Mutating a nanobody against a Roseivirga carrier domain-containing protein

The target is a carrier domain-containing protein from Roseivirga echinicomitans.

Target sequence: MSKKLKHPKEIVATALNISIDQLNEDSAYGKTPNWDSLNHVAIINDLETNFEIQIPDSEIENYLTMRAIIELYEKINKHSTGYNKE

Starting nanobody, numbered sequentially along the chain: QVQLVESGGGSVQAGGSLRLSCAASGSTSILRTLGWFRQAPGKEREGVAALYTDGSKTYYANSVKGRFTVSLDNAKNTVYLQMNSLKPEDTALYYCAASEFYLKSLGFQQLFGYWGQGTQVTVSA

A model of the two together, with the target as the first chain:
């Protein structure tokens, strides 16, 4: 039984307590409402939970933009989505 | 690119032991979880054991705890599965698998982006 991953916009909107409509690829730490240091930790925790991975502390700063988080999501999905869910 | 090549499969009597090897080559520095899966005929593929390449965690399926041991030789980029006290129900095609991520469980197989072709283990009663 395959597990469906939540889309990055859903994860980030939930962590920041904002509407999905307020997010785009350029959304970022220090630019997007509520995206501060504390809520960035919340985003990281939600990514770890949703994707069932552990993100090392040294890599937390790699995910300061919506674009970077979408790239992580796409990397995780590449083998399942690359085969058109075959 | 990463390639995984398993070896060490074979036939053994119940109660016996085998050691599987999986040699990783190519861009191996990106790998963070290495593990073993198995698939018996007519059954779903299941996780057997895995470890983090930094040595901080190991995982085992409940059905193999105490009998199987996963280990890593970092110098050779080779992961091993020592299988002791083998039972007929351990008969399966065993796959080496690897992920770029530190995975929290064996149950999310789609996170393993690299797979070997498998090595057969047959345990006779």
């Amino acid at each position: 039984m395959s597990k469906k991953l939540k889309h990055p916009k859903e994860i980030v909107a939930t962590a920041l307590n904002i509407s999905i409509d307020q997010l785009n690829e350029d959304s970022a730490y220090g630019k997007t409402p509520n995206w501060d240091s504390l809520n960035h930790v919340a985003i990281i925790n939600d990514l770890e939970t949703n994707f069932e991975i552990q993100i090392p502390d040294s890599e937390i700063e790699n995910y300061l933009t919506m674009r970077a988080i979408i790239e992580l999501y796409e990397k995780i999905n590449k083998h399942s989505t690359g085969y058109n869910k075959e | 690119q990463v390639q995984l090549v398993e070896s060490g499969g074979g036939s053994v009597q119940a109660g016996g032991s085998l050691r599987l090897s999986c040699a990783a080559s190519g861009s191996t520095s990106i790998l963070r979880t290495l593990g073993w899966f198995r698939q018996a005929p007519g059954k779903e593929r299941e996780g057997v054991a895995a470890l983090y390449t930094d040595g901080s965690k190991t995982y085992y399926a409940n059905s193999v705890k105490g009998r199987f041991t996963v280990s890593l030789d970092n110098a050779k980029n080779t992961v091993y599965l020592q299988m002791n006290s083998l039972k007929p129900e351990d008969t399966a095609l065993y796959y080496c698998a690897a992920s770029e991520f530190y995975l929290k469980s064996l149950g999310f197989q789609q996170l393993f982006g690299y797979w070997g072709q498998g090595t057969q283990v047959t345990v006779s009663a």

Every structure and binding change here is a computed prediction, and none has been measured.

1. The first mutant carries F101G, Y102D and S105G in CDR3. Of the two, parent sequence and mutant, the parent is predicted to bind far better. In the parent, Phe101 lies against the target's Ile53, Leu72, Lys75 and Ile76. Tyr102 rests on target Pro56 and pairs its backbone with that of Gln54, while Ser105 hydrogen-bonds to target Glu52. The mutant cannot be placed reliably, perhaps because so much nonpolar surface is gone and glycines loosen the loop.

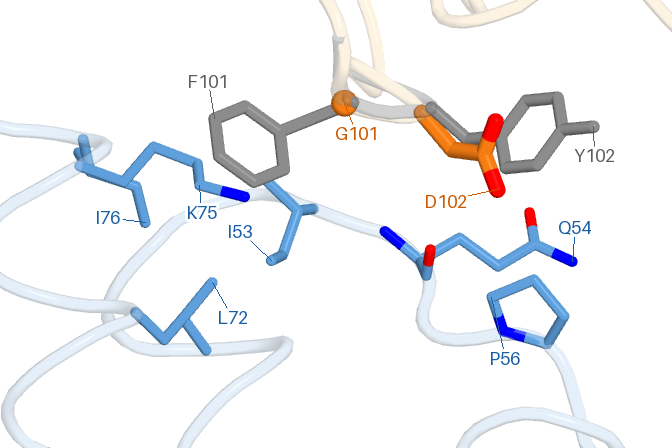
F101G and Y102D overlaid on the parent's pose near target Ile53, Pro56 and Leu72, with old side chains gray, new ones orange and target residues blue. Dashes in these pictures mark polar contacts in a single prediction; the description keeps to bonds found in a majority of the models.

2. When it comes to E100Y, F101Y and S105P, predicted binding stays about where it was. Tyr100 and Tyr101 both hydrogen-bond to the target's Lys75, and Tyr101 keeps most of the old ring's contacts. The binder's Phe108 and Gln110 reach target Ile76, but Pro105 cannot make serine's hydrogen bond. Gains and losses may cancel, and the parent is kept.

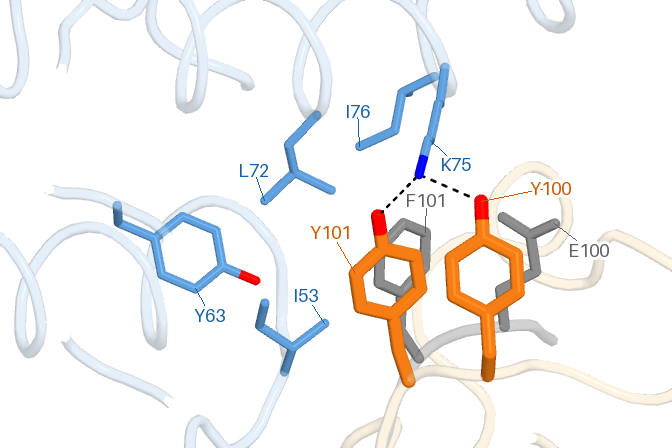
F101Y and E100Y near target Ile53, Leu72, Lys75 and Ile76.

3. Next come E100R, F101K and G113S. Binding-wise, this mutant is predicted to be impaired, and its pose is uncertain. The binder's Glu100 and Gly113 only graze the target's Lys75 and His79, respectively. Plausibly, the new positive charges are repelled by target Lys75, and lysine is a poor substitute for a ring on a hydrophobic patch.

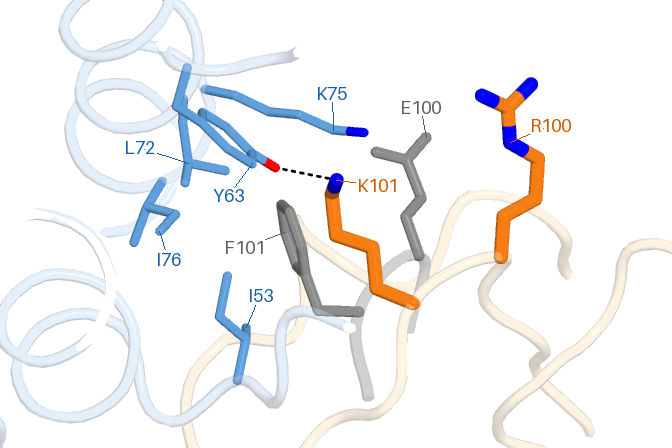
F101K and E100R near target Ile53, Leu72, Lys75 and Ile76.

4. R32E, F101M and F108L are expected to make a looser binder than the parent. Arg32, in CDR1, forms a salt bridge with the target's Glu59, so glutamate would bring like charges together. The other mutations remove rings, including the one against target Lys3 and Leu5. No dependable pose emerges, and any of these could be responsible.

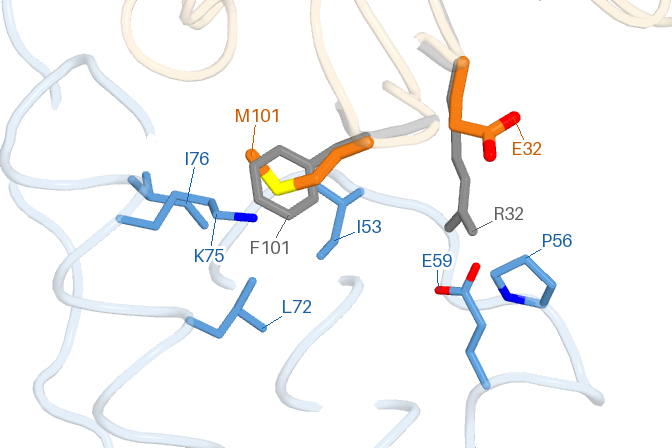
F101M and R32E near target Ile53, Glu59, Leu72 and Ile76.

5. Between the parent and a mutant with Y52F, Y102S, F108W and Y114F, the predictions strongly favor the parent. The binder's Tyr52, in CDR2, only brushes target Gln54, and its Tyr114 has no lasting contact. Likelier causes are losing the ring over target Pro56 or adding bulk at binder position 108, though the pose is too uncertain to tell.

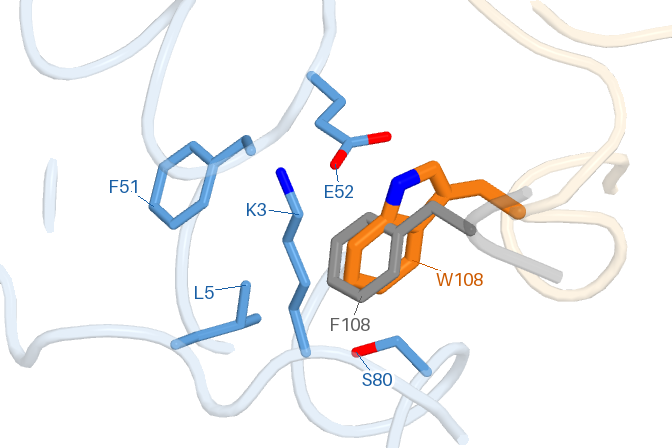
F108W near target Lys3, Leu5, Phe51 and Glu52.

6. With L111S alone, predicted binding gets better. Leu111 leans on the target's Ile76, whereas Ser111 hydrogen-bonds to the backbone of target Phe51. Nearby, the binder's Glu100 gains a salt bridge with target Lys75. The smaller side chain may let this version of the loop settle into a better polar fit. This mutant becomes the parent sequence.

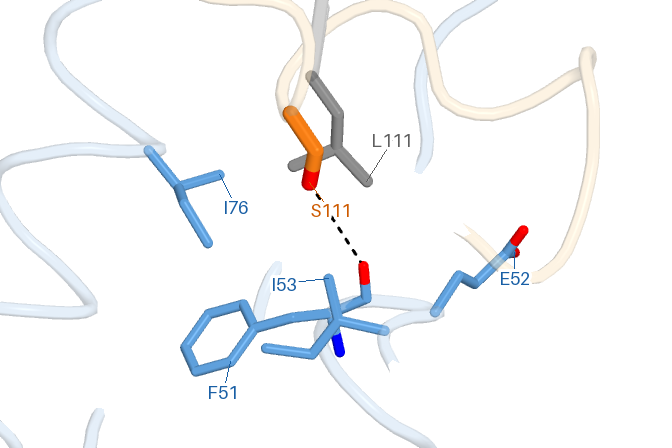
L111S near target Phe51, Ile53 and Ile76.

7. The F108I mutant is predicted to have improved binding. In the current parent, Phe108 touches the target's Lys3, Leu5, Phe51, Glu52 and Ile76, and Ile108 keeps only Lys3 and Glu52. The binder's Gln110 gains a hydrogen bond to target Asn77, while Phe101 slips off target Ile53. Lost contacts hardly explain a gain, so the new bond or the loop's shape may matter more. F108I is carried forward.

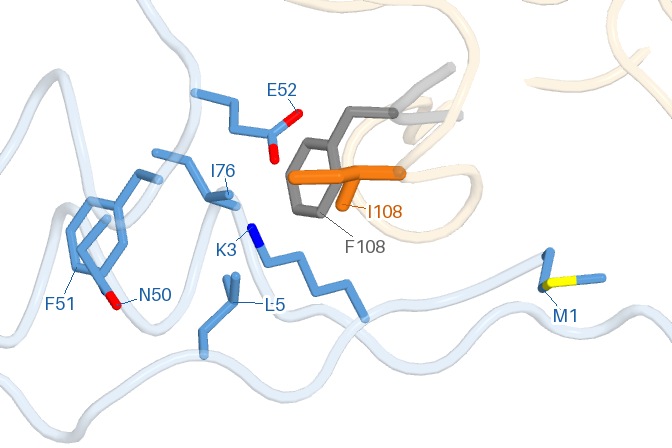
F108I near target Lys3, Leu5, Phe51 and Glu52.

8. S105R, G107M and Q110L likely make a far looser binder, for which no convincing pose is found. In the parent, Gln110 touches the target's Ser2 and hydrogen-bonds to Asn77 and the Lys3 backbone, bonds a leucine side chain cannot make. Arginine and methionine also add bulk where the binder's small Ser105 and Gly107 approach target Glu52 and Met1.

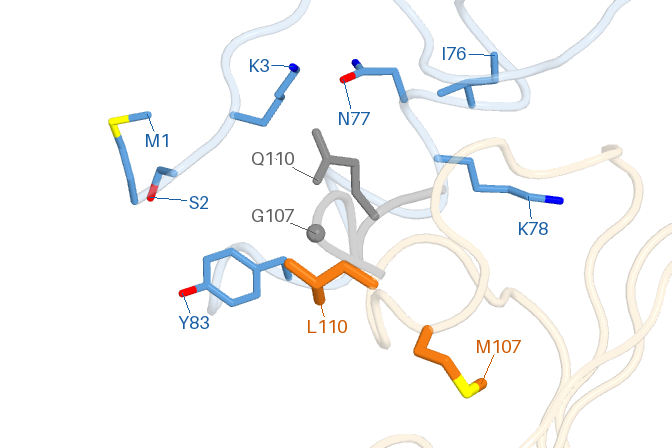
Q110L and G107M near target Met1, Ser2, Lys3 and Asn77.

9. Set a mutant with Y59I, F101L, G107F and S111R against the parent, and the parent is by far the better predicted binder. The pose shifts. Leu101 touches the target's Ile53 and Ile76 but loses Leu72 and Lys75. Arg111 reaches target Ile76 and Ser80, while Ile59 and Phe107 find no partner. The binder's Ser105 and Gln110 lose their bonds to target Glu52 and Lys3, suggesting that the loop is displaced.

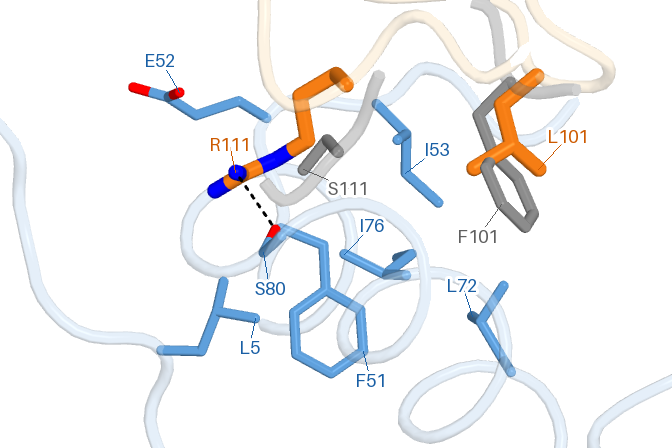
F101L and S111R near target Ile53, Leu72, Ile76 and Ser80.

10. As for L34M, Y52W, Y102F and G113Q, modelled binding improves. The larger Trp52 rests against the target's Gln54, which tyrosine only skimmed, and Gln113 adds a hydrogen bond to the backbone of target Lys75. Phe102 keeps tyrosine's contacts without the hydroxyl, and Met34 stays clear of the target. The new contacts may explain the gain, but no mutation is isolated. All four enter the parent sequence.

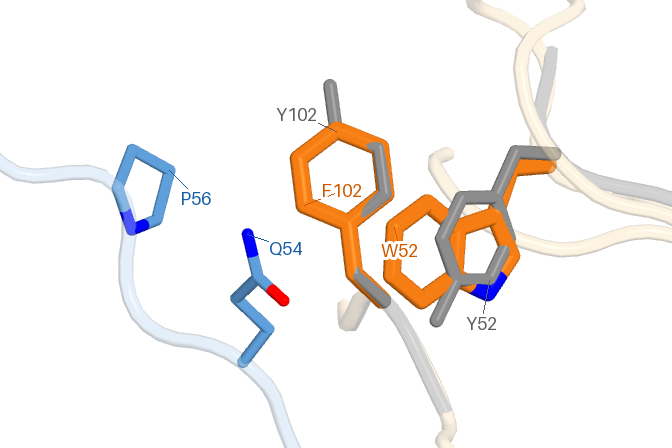
Y102F and Y52W near target Gln54 and Pro56.

11. For F102R, K104Q and S111F, predicted binding is severely impaired. Arg102 adds a hydrogen bond to the target's Gln54. Gln104 keeps lysine's backbone pairing with target Glu52 but loses touch with Gln54. Phe111 spreads over target Leu5, Phe51, Glu52 and Ile76, while the binder's Ile108 leaves Glu52. These contacts do not explain so large a drop; crowding or the lost charge beside an acidic region might contribute.

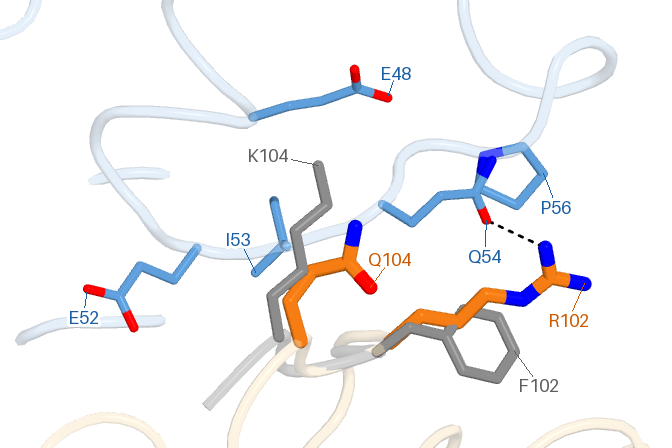
K104Q and F102R near target Glu48, Glu52, Gln54 and Pro56.

12. R32G, F101Y, S105T and Y114K are expected to loosen binding greatly. Gly32 forfeits the salt bridge with the target's Glu59, Thr105 fails to keep the hydrogen bond to target Glu52, and the binder's Gln110 lets go of target Asn77. Tyr101 still covers the hydrophobic patch and Lys114 makes no lasting contact, so the lost polar links are the likelier cause.

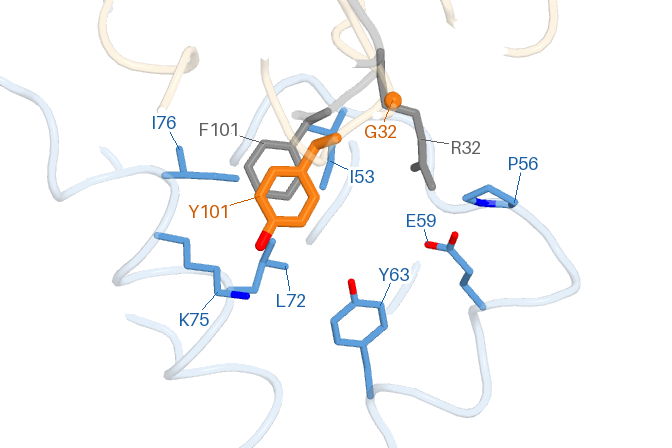
F101Y and R32G near target Ile53, Glu59, Leu72 and Lys75.

13. F102Y, I108F, S111L and Q113G restore the starting CDR3. Of this mutant and the parent, the parent is computed to bind much better. Tyr102 and Leu111 keep their predecessors' contacts, and Phe108 adds the target's Lys3. However, Gly113 loses the bond to target Lys75, and Gln110 loses its bond to target Asn77. The CDR3 mutations appear to matter as a group.

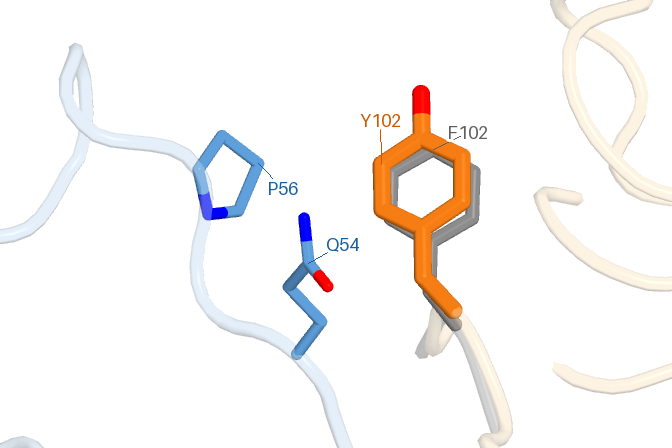
F102Y near target Gln54 and Pro56.

14. When it comes to K104R, predicted binding is essentially unchanged. Lys104 lies along the target's Glu52, Ile53 and Gln54. Arg104 keeps the backbone pairing with target Glu52, and adds a salt bridge with Glu48 and a hydrogen bond to the Ile53 backbone. Such bonds may only repay the cost of displacing water. The parent is kept.

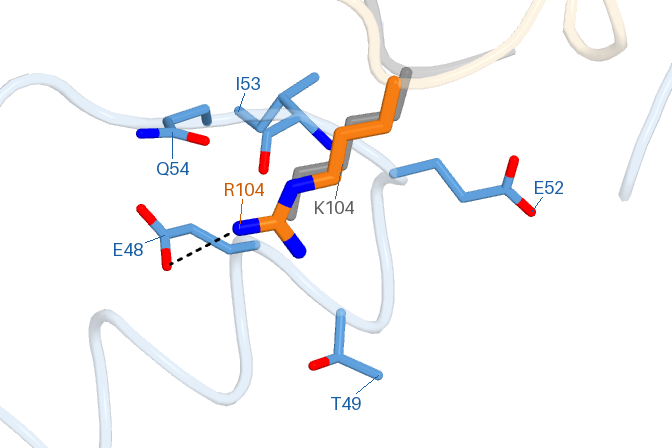
K104R near target Glu48, Glu52, Ile53 and Gln54.

15. Combining L103V, K104R and S111L improves predicted binding. Arg104 makes the same bonds as before and also hydrogen-bonds to the target's Gln54. Leu111 spans target Ile53 and Ile76, where serine touched only Ile76. Val103 has little contact, and Gln110 loses its bond to target Asn77. Since K104R alone was neutral, the gain seems to need at least one companion mutation, and the preference at position 111 apparently depends on its neighbors. This becomes the parent sequence.

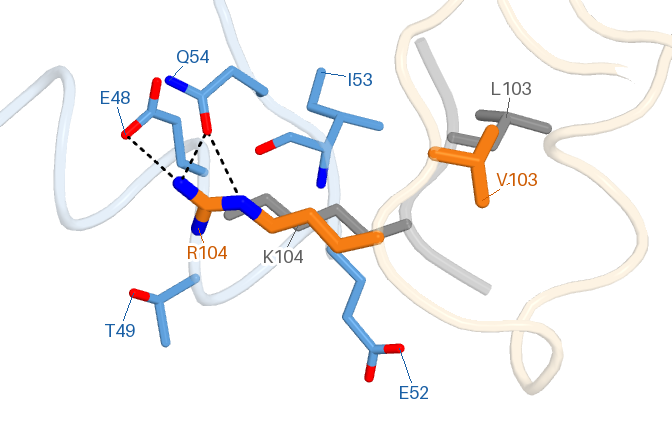
K104R and L103V near target Glu48, Glu52, Ile53 and Gln54.

16. R32V, Q109D and Q113N likely make the binder far looser than the parent. Val32 cannot form the salt bridge with the target's Glu59. Asp109 has no stable partner, and Asn113 only grazes target Lys75. The binder's Arg104 also gives up its salt bridge with target Glu48 and its bond to Gln54, reaching the Glu48 backbone instead. Losing these charge pairs probably contributes.

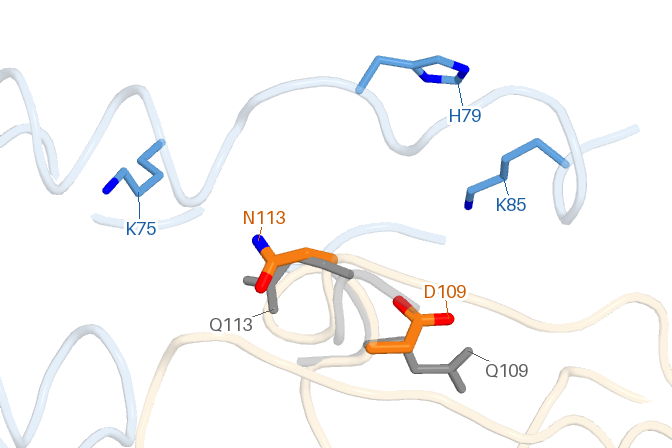
Q113N and Q109D near target Lys75, His79 and Lys85.

17. Given the parent and a mutant with V103L, I108Q and Q113G, the model prefers the parent by a wide margin. Gln108 hydrogen-bonds to the backbones of the target's Phe51 and Glu52, while Leu103 and Gly113 make only glancing contact. The pose shifts toward target His79 and Tyr83, with the binder's Ser105 leaving target Glu52 and Leu111 leaving Ile53. The new bonds apparently do not compensate.

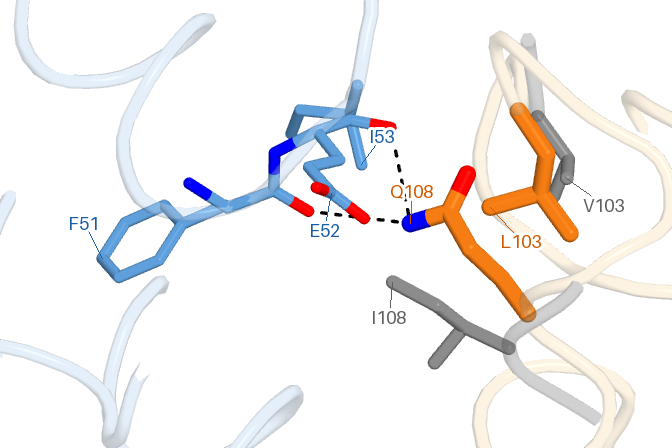
I108Q and V103L near target Phe51, Glu52 and Ile53, with the old binder overlaid on the new pose.

The best design is mutant 15, which has a confidently modelled interface and is predicted to bind far better than the start. It carries L34M, Y52W, Y102F, L103V, K104R, F108I and G113Q, with position 111 back at leucine.

Final sequence: QVQLVESGGGSVQAGGSLRLSCAASGSTSILRTMGWFRQAPGKEREGVAALWTDGSKTYYANSVKGRFTVSLDNAKNTVYLQMNSLKPEDTALYYCAASEFFVRSLGIQQLFQYWGQGTQVTVSA

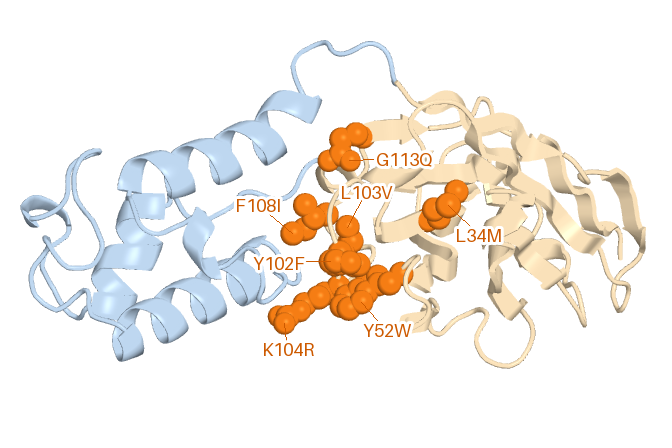
The final complex, with the target pale blue, the binder pale orange and side chains that differ from the start as orange spheres.

For this target, the predictions favor a CDR3 that covers a hydrophobic patch and pairs with the neighboring loop. An aromatic ring at binder position 101 lies over target Ile53, Leu72, Lys75 and Ile76, joined by Leu111, although serine at 111 suits an earlier version of the loop. The backbones of binder residues 102 and 104 bond to target Gln54 and Glu52. Phe102 covers target Pro56, and the binder's Trp52 meets Gln54. At binder position 108, isoleucine is preferred to phenylalanine beside target Lys3 and Glu52.

Around this core, the predictions favor complementary polar groups: binder Arg32 with target Glu59, Arg104 with Glu48, Glu100 with Lys75, and Ser105 with Glu52. The binder's Gln110 stays close to target Ser2 and Ile76.

They disfavor replacing Arg32, removing the rings at binder positions 101 and 102, and putting bulky residues at 107 or very large ones at 111. These warnings come from combined mutations, so each is tentative. Extra contacts alone do not reliably improve predicted binding.